Biochemist: The target is the transcription termination factor NusB from Mycoplasma putrefaciens, and the binder is a 68-residue minibinder.

Target: MKISPWTKRKLLIQAFYKYQLLNANFNYIKQDVLDDVQQFKNQDVIDEIETIANLSEQIIQTIKPLLSSKWRWERIPSVIRAVLIVGIYEIEYTETPKAVVINEMVEYTKNYIPDFDFKFVNAILDKVDKK

Starting design: MKTREEREKAIRKKLARLIDKYSERVNKLPEKQQKKFFRLLALMEISAGEDEAINREYEEFLKENGLI

Predicted complex (target, then binder):
């Protein structure tokens, strides 16, 4: 059974939202994935969670210098941190075109976190180049 | 909870457990309700769990959708 790219992206964001809430390290995420087959139920999602977890420190280091002086990583709401982590992952480490990633993450923010300024997400992701 | 930092840490742990507890069932609801669930969690984090109106709206959401 195939899941849509939107559904997969949503599930990845939900997983990393939880991990950002907990400040989870790689070992926690790896164990959580092993223990929690029930919540994800899709091997592609599971595989990508592990891949993103391996890259998460590098991804966060990519994001931090892109923040304006008024923002600190720790003050960004956890769900928005998850959107940025998954977004940077898709831009730098997948074949998904940058413009598509930006549009999808802005749409997610508008739909799921409408009280947050989606222009912040757009501005950060726009500064990232594909590898 | 003594400090704001301690209250924020506590609410974040609670929200992570709520995601574990409800996300699978929430993801089977209509998309409008999924959006509302995750919006309410985000607002509870921002308010450090101290906005009574948001907390009440969350509990009403759970009842209205048969989650409790």
């Amino acid at each position: 059974m195939k899941i849509s790219p939107w559904t997969k992206r949503k599930l990845l964001i939900q997983a990393f939202y939880k991990y950002q809430l907990l400040n989870a390290n790689f070992n926690y995420i790896k164990q959580d994935v092993l223990d929690d087959v029930q919540q994800f139920k899709n091997q592609d999602v599971i595989d990508e969670i592990e891949t993103i977890a391996n890259l998460s420190e590098q991804i966060i280091q990519t994001i931090k210098p892109l923040l304006s002086s008024k923002w600190r990583w720790e003050r960004i709401p956890s769900v928005i941190r998850a959107v940025l982590i998954v977004g940077i992952y898709e831009i730098e480490y997948t074949e998904t075109p940058k413009a598509v990633v930006i549009n999808e993450m802005v749409e997610y923010t508008k739909n799921y976190i409408p009280d947050f300024d989606f222009k912040f997400v757009n501005a950060i992701l726009d500064k990232v180049d594909k590898k | 909870m003594k400090t704001r930092e301690e209250r924020e840490k506590a609410i974040r742990k609670k929200l992570a457990r709520l995601i574990d507890k409800y996300s699978e069932r929430v993801n089977k609801l209509p998309e409008k309700q999924q959006k509302k669930f995750f919006r309410l969690l985000a607002l509870m984090e921002i308010s450090a769990g101290e906005d009574e109106a948001i907390n009440r709206e969350y509990e009403e959401f759970l009842k209205e959708n048969g989650l409790i």

How does it sit?

Structural biologist: Every structure and binding effect here is computed, not measured. The binder's first helix lies against the target's Tyr17, Lys18, Leu21 and Leu22. Its second runs past the target's Lys10, Gln14 and Tyr17, reaching Ser78 and the stretch from Asn111 to Asp115. Each step is made on, and compared with, the best design so far, the incumbent.

Biochemist: In the model, does the binder's Glu31→Gln tighten or loosen the complex?

Structural biologist: It loosens the modelled complex greatly. Glu31, in the second helix, only grazes the target's Trp6 and Tyr112, while glutamine grazes Lys10. These faint contacts explain little, though an acid may be useful near that lysine.

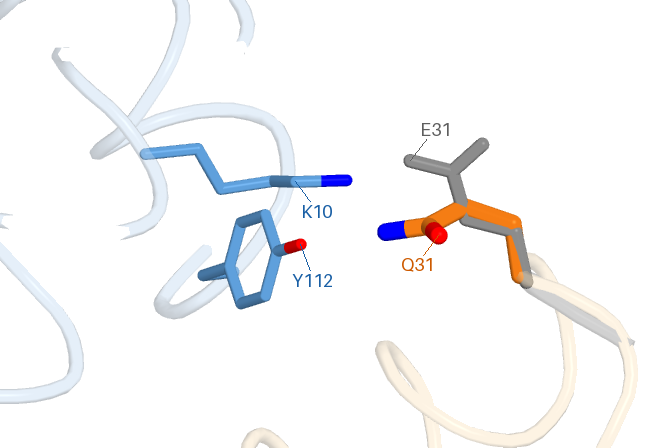
Glu31→Gln near the target's Lys10 and Tyr112, with the old binder laid onto the new pose, the old side chain gray, the new orange and target residues blue. Dashes in these pictures mark polar contacts in a single prediction; the text counts only contacts that most of the models share.

Biochemist: Does Ala16→Leu give better predicted affinity than the incumbent has?

Structural biologist: No, far poorer. This first-helix alanine nestles against the target's Leu21 and Leu22; leucine meets Lys18 and Leu22 instead. Some contacts form elsewhere, but hydrogen bonds to the target's Gln14 and Tyr17 disappear, suggesting that the extra bulk shifts the binder.

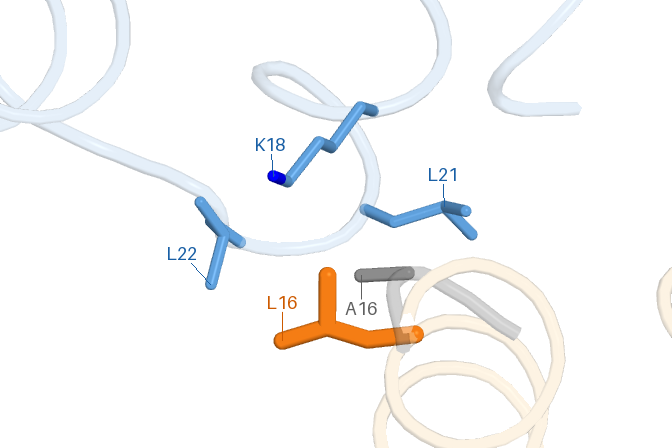
Ala16→Leu beside the target's Lys18, Leu21 and Leu22.

Biochemist: How would you characterise the impact of Leu15→Trp on the bound state?

Structural biologist: It is strongly destabilised in the prediction. Both side chains reach from the first helix to the target's Leu21, so tryptophan finds no new partner, and the binder's Leu43 leaves the target's Asp115. The rigid ring may be too big here.

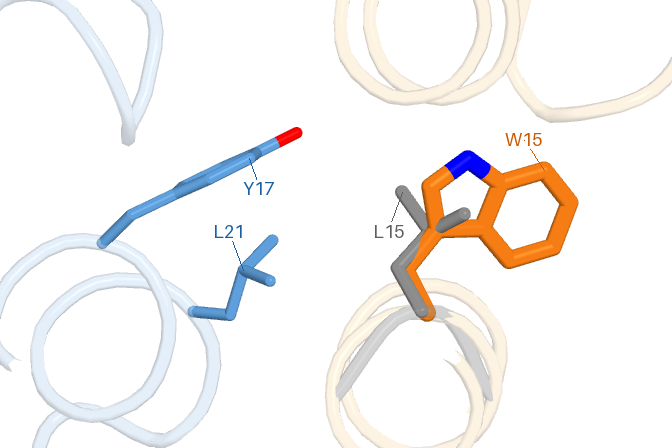
Leu15→Trp with the target's Tyr17 and Leu21.

Biochemist: Does Glu45→Asn cost us anything in binding?

Structural biologist: Yes, much of the predicted binding is lost. From the second helix, Glu45 hydrogen-bonds to both the backbone and side chain of the target's Ser78. With the shorter, neutral asparagine, the binder cannot be placed reliably, so I infer that those bonds anchor it.

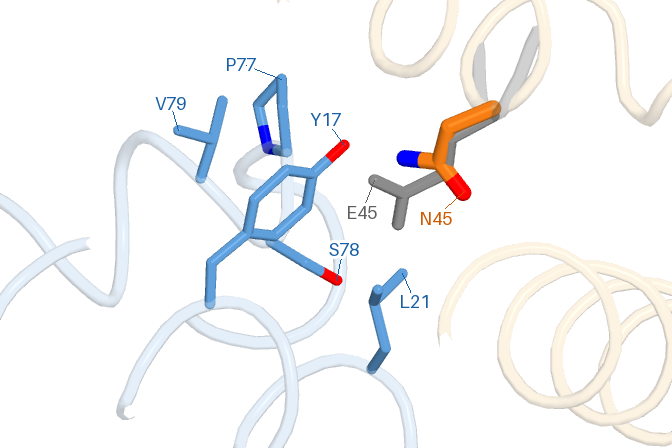
Glu45→Asn, laid onto the earlier design's pose, near the target's Pro77, Ser78 and Val79.

Biochemist: Does Lys35→Gln tighten or loosen the modelled complex?

Structural biologist: It is predicted to tighten it, and becomes the incumbent. Either side chain rests on the target's Asn111 and Tyr112, so the local contacts don't explain the gain. One turn back along the second helix, the binder's Glu31 acquires a salt bridge to the target's Lys10, which may contribute.

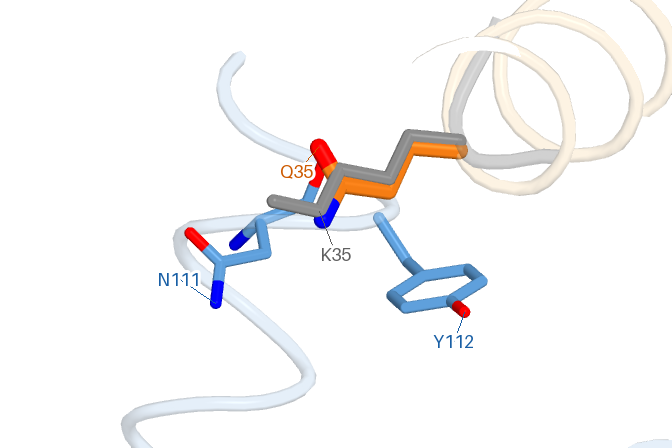
Lys35→Gln against the target's Asn111 and Tyr112.

Biochemist: Do Phe38→Trp and Ile46→Met together improve on the incumbent's affinity?

Structural biologist: Yes, predicted affinity is better, and both are carried forward. In the second helix, tryptophan keeps phenylalanine's partners, the target's Gln14, Tyr17 and Tyr112, and offers them a broader ring. Methionine just brushes the target's Pro77, where isoleucine has no steady contact. Neither substitution can take the credit alone.

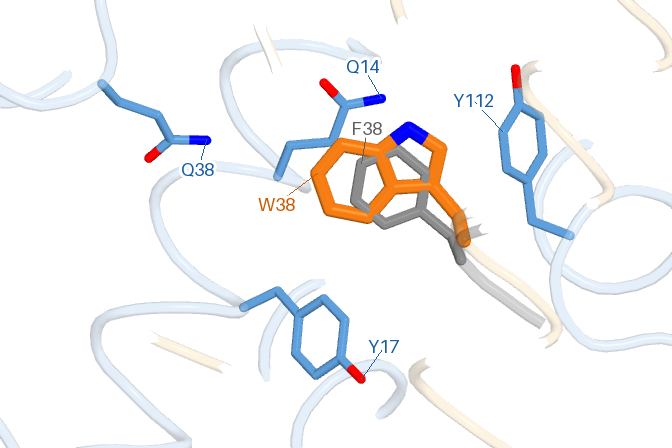
Phe38→Trp among the target's Gln14, Tyr17 and Tyr112.

Biochemist: What do Glu24→Ile and Leu41→Met do to the bound state?

Structural biologist: They destabilise it in the model. Isoleucine, in the first helix, touches the target's Gln38 and Gln39 but forfeits glutamate's salt bridge to the target's Lys41. Methionine, in the second, keeps leucine's contact with the target's Tyr17 and adds a backbone hydrogen bond to it. Either substitution could be responsible.

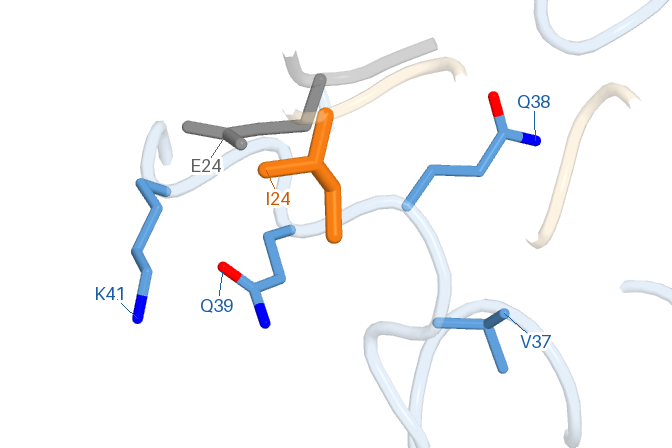
Glu24→Ile near the target's Gln38, Gln39 and Lys41.

Biochemist: Is there a binding cost to Asp20→Ala?

Structural biologist: Yes, a large predicted loss. This first-helix aspartate lies against the target's Lys18 and Val37 and forms a salt bridge with the lysine, which alanine hardly reaches. The binder's Glu24 and Asn27 lose polar contacts too, so the charge pair probably steadies this part of the helix on the target.

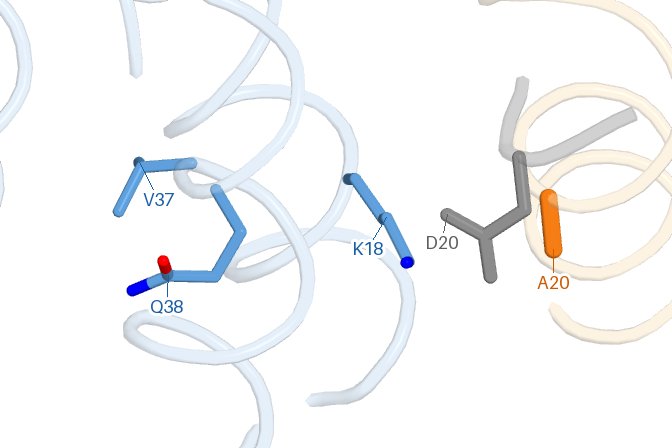
Asp20→Ala with the target's Lys18 and Val37.

Biochemist: With Glu45→Phe, is the computed complex tighter or looser?

Structural biologist: Far looser in the prediction, with no trustworthy placement for the binder. In the incumbent, Glu45 touches the target's Leu21 as well as bonding to Ser78. Phenylalanine offers hydrophobic surface but cannot replace those hydrogen bonds. Taken with asparagine, this suggests a need for glutamate's reach and carboxylate.

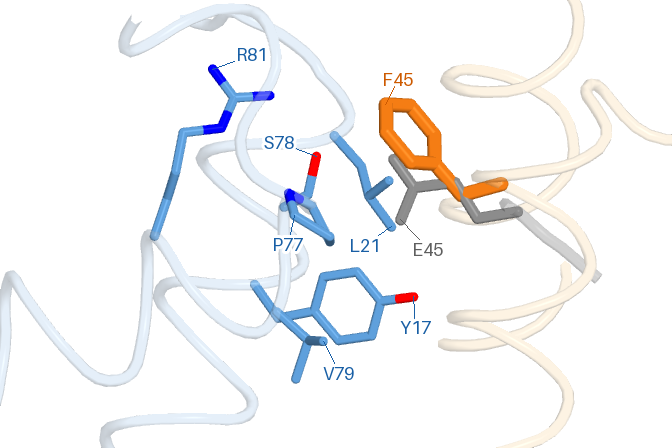
Glu45→Phe near the target's Leu21, Ser78 and Arg81.

Biochemist: Does Leu41→Lys give the binder better affinity?

Structural biologist: No, predicted affinity is poorer. Like methionine, lysine stays against the target's Tyr17 and adds a backbone hydrogen bond, but links to the target's Gln14 and Asp115 vanish elsewhere. Leucine's compact, branched shape may suit the aromatic ring better than a long, flexible chain.

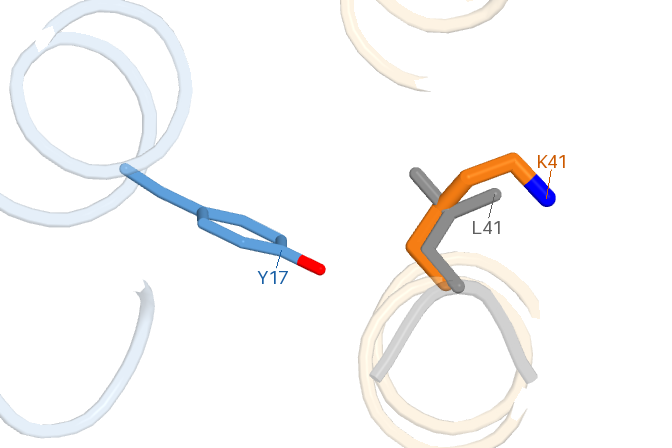
Leu41→Lys beside the target's Tyr17.

Biochemist: And the impact of Glu57→Ala on the bound state?

Structural biologist: It is essentially unaltered in the model, so the incumbent stays. The position is in the third helix, where neither residue makes steady contact with the target. The binder's Arg39 loses its salt bridge to the target's Asp115 without evident penalty, a warning against reading too much into any one contact.

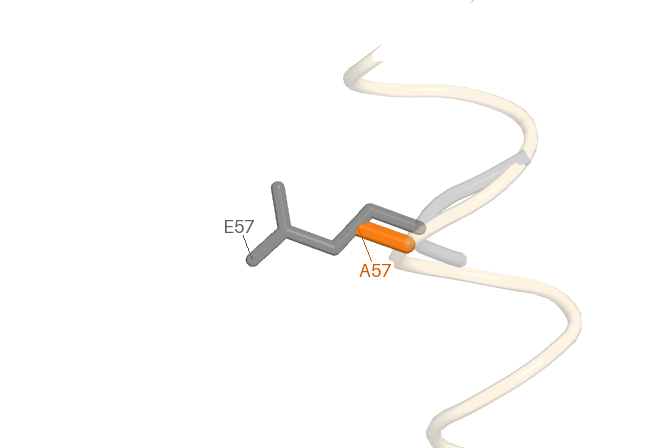
Glu57→Ala, with no target residue close enough to be drawn.

Biochemist: Does Trp38→Glu cost us any binding?

Structural biologist: Yes, predicted binding falls sharply. Glutamate hydrogen-bonds to the target's Gln14 and Tyr108 and still touches Tyr112, but gives up tryptophan's contact with Tyr17. The new bonds apparently cannot make up for an aromatic face between the tyrosines, and partly burying a charge is usually expensive.

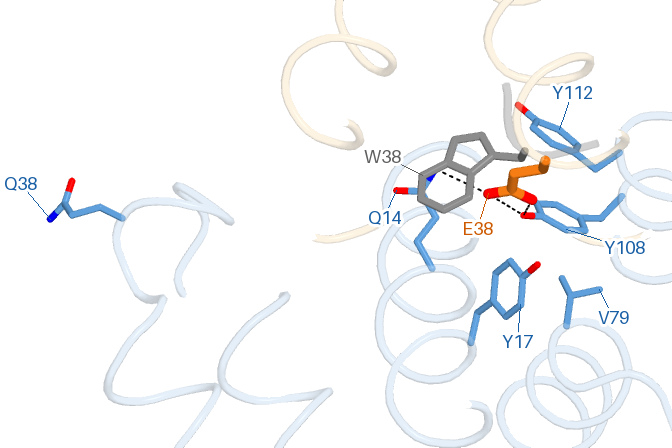
Trp38→Glu among the target's Gln14, Tyr17, Tyr108 and Tyr112.

Biochemist: Does Ala42→Phe tighten or loosen the complex?

Structural biologist: It tightens the modelled complex, giving a new incumbent. This second-helix alanine contributes a backbone hydrogen bond to the target's Tyr17. Phenylalanine instead reaches the target's Pro77, Ile113, Asp115 and Phe116. Filling that largely hydrophobic hollow seems to outweigh losing the bond and some peripheral first-helix contacts.

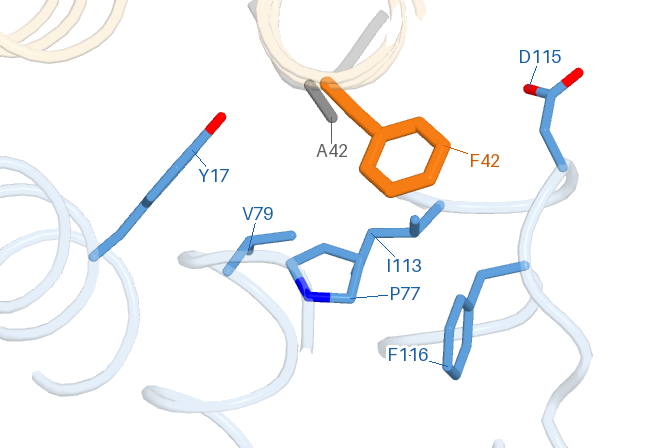
Ala42→Phe among the target's Pro77, Ile113, Asp115 and Phe116.

Biochemist: Does Ala16→Ser better the incumbent's affinity?

Structural biologist: No, predicted affinity is about equal, and alanine stays. Serine sits against the same target residues, Leu21 and Leu22. Since a small polar side chain is tolerated and leucine is not, size probably matters more here than hydrophobicity.

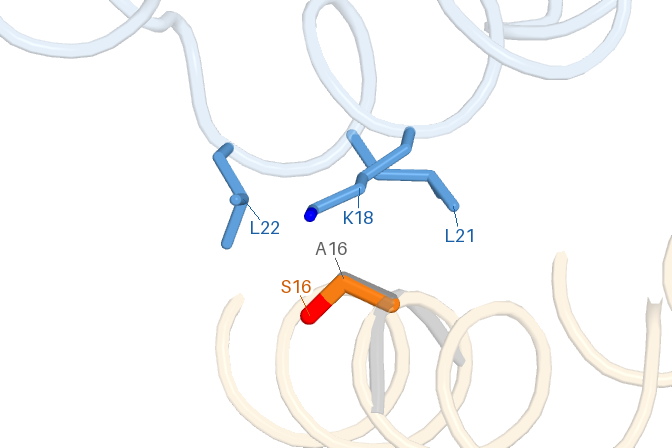
Ala16→Ser beside the target's Leu21 and Leu22.

Biochemist: How does the bound state respond to Phe42→Tyr with Met46→Val?

Structural biologist: Its computed stability is about the same, so neither is kept. Tyrosine retains the target's Pro77, Ile113 and Phe116, though not Asp115, and valine touches Pro77 as methionine does. The hollow seems to accept either ring, although opposing effects of the two substitutions could cancel.

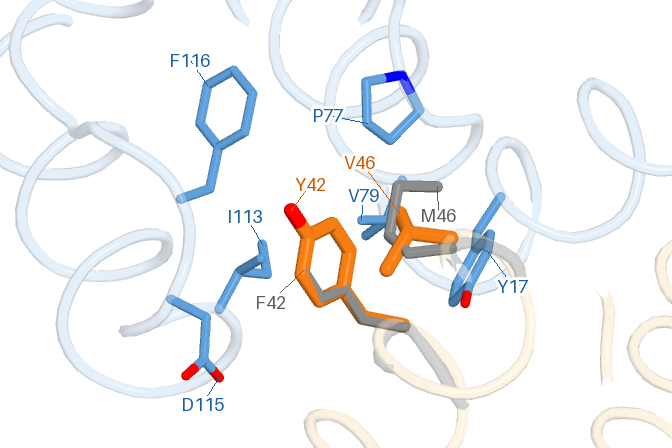
Phe42→Tyr and Met46→Val near the target's Pro77, Ile113 and Phe116.

Biochemist: Do we pay anything in binding for Leu15→Met?

Structural biologist: No, predicted binding holds, and the incumbent stands. Methionine keeps the target's Leu21 and also reaches Tyr17, while the binder's Ala16 and Leu41 lose their respective contacts with those residues. It looks like an even trade, from a side chain much slimmer than tryptophan.

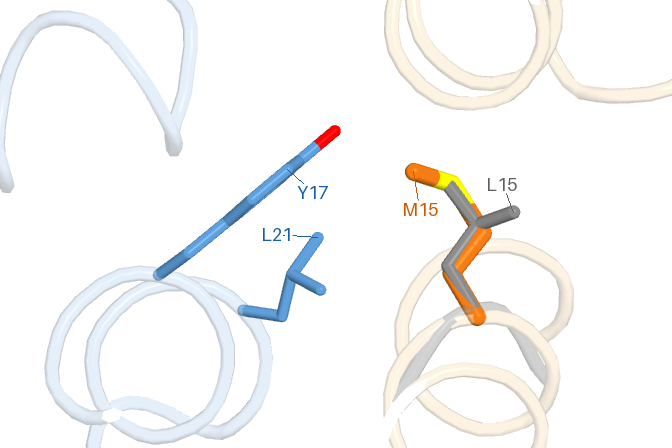
Leu15→Met against the target's Tyr17 and Leu21.

Biochemist: Do Glu24→Asp and Gln35→Arg tighten or loosen the complex?

Structural biologist: Neither; the modelled complex is about as tight, and the pair is not adopted. In this incumbent, Glu24 only skims the target's Gln39, and aspartate skims the target's Gln39 and Lys41. Arginine lies along the target's Asn111 and Tyr112 as glutamine does, which makes it hard to credit the earlier gain simply to removing a positive charge.

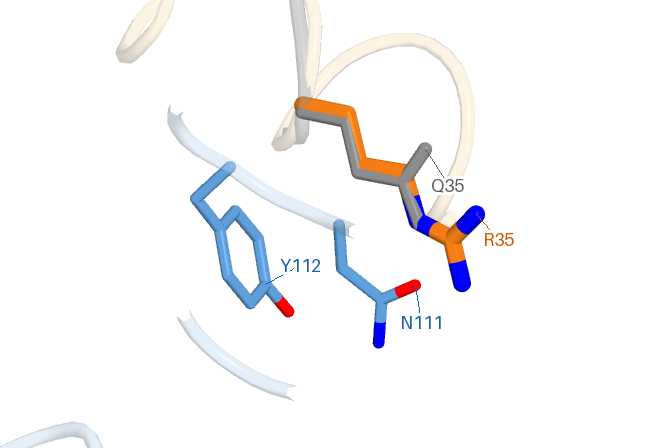
Gln35→Arg with the target's Asn111 and Tyr112.

Biochemist: Do Ile19→Gln and Leu43→Ala give better affinity than the incumbent has?

Structural biologist: No, the predicted affinity is poorer. In the first helix, glutamine keeps the target's Lys18 and hydrogen-bonds to the target's Gln38, but loses isoleucine's contact with Tyr17. In the second, alanine falls short of the target's Asp115, which leucine touches. Both remove hydrophobic surface, a plausible cause, but their shares cannot be separated.

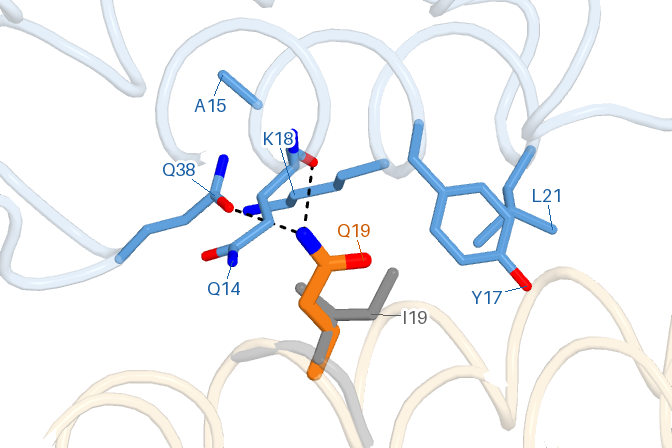
Ile19→Gln near the target's Tyr17, Lys18 and Gln38.

Biochemist: Which design comes out best overall?

Structural biologist: The one carrying Lys35→Gln, Phe38→Trp, Ala42→Phe and Ile46→Met, all in the second helix. It is predicted to bind far better than the start, and its interface is modelled with confidence.

Final design: MKTREEREKAIRKKLARLIDKYSERVNKLPEKQQQKFWRLLFLMEMSAGEDEAINREYEEFLKENGLI

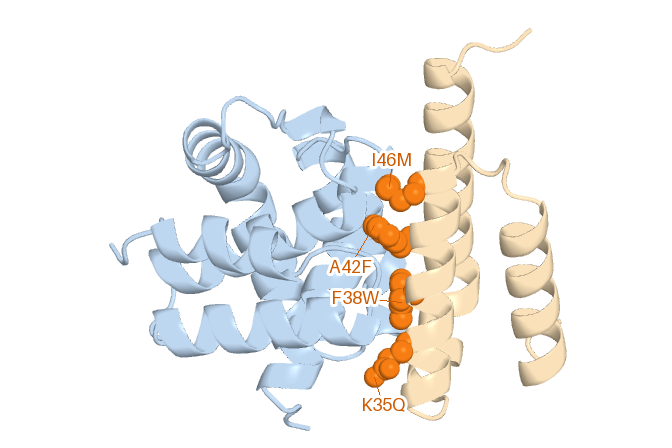
The whole final complex, with the target pale blue, the binder pale orange and side chains that differ from the start as orange spheres.

Biochemist: So what does this target want from a binder?

Structural biologist: The predictions favor two aromatic side chains on the binder's second helix: Trp38 against the target's Gln14, Tyr17 and Tyr112, and Phe42, or perhaps tyrosine, in the hollow formed by Pro77, Ile113 and Phe116. They also favor the binder's acids: Glu45 bonding to the target's Ser78, Asp20 pairing with its Lys18, and Glu31, whose role is less clear.

Around these, they favor leucine or methionine at binder position 15, a small residue at 16, leucine at 41 and glutamine over lysine at 35. Ile19 and Leu43 are best retained, though the evidence covers them only as a pair. The models argue against bulk at 16, tryptophan at 15, neutralising those three acids, and trading hydrophobic contact around the target's Tyr17 for extra hydrogen bonds.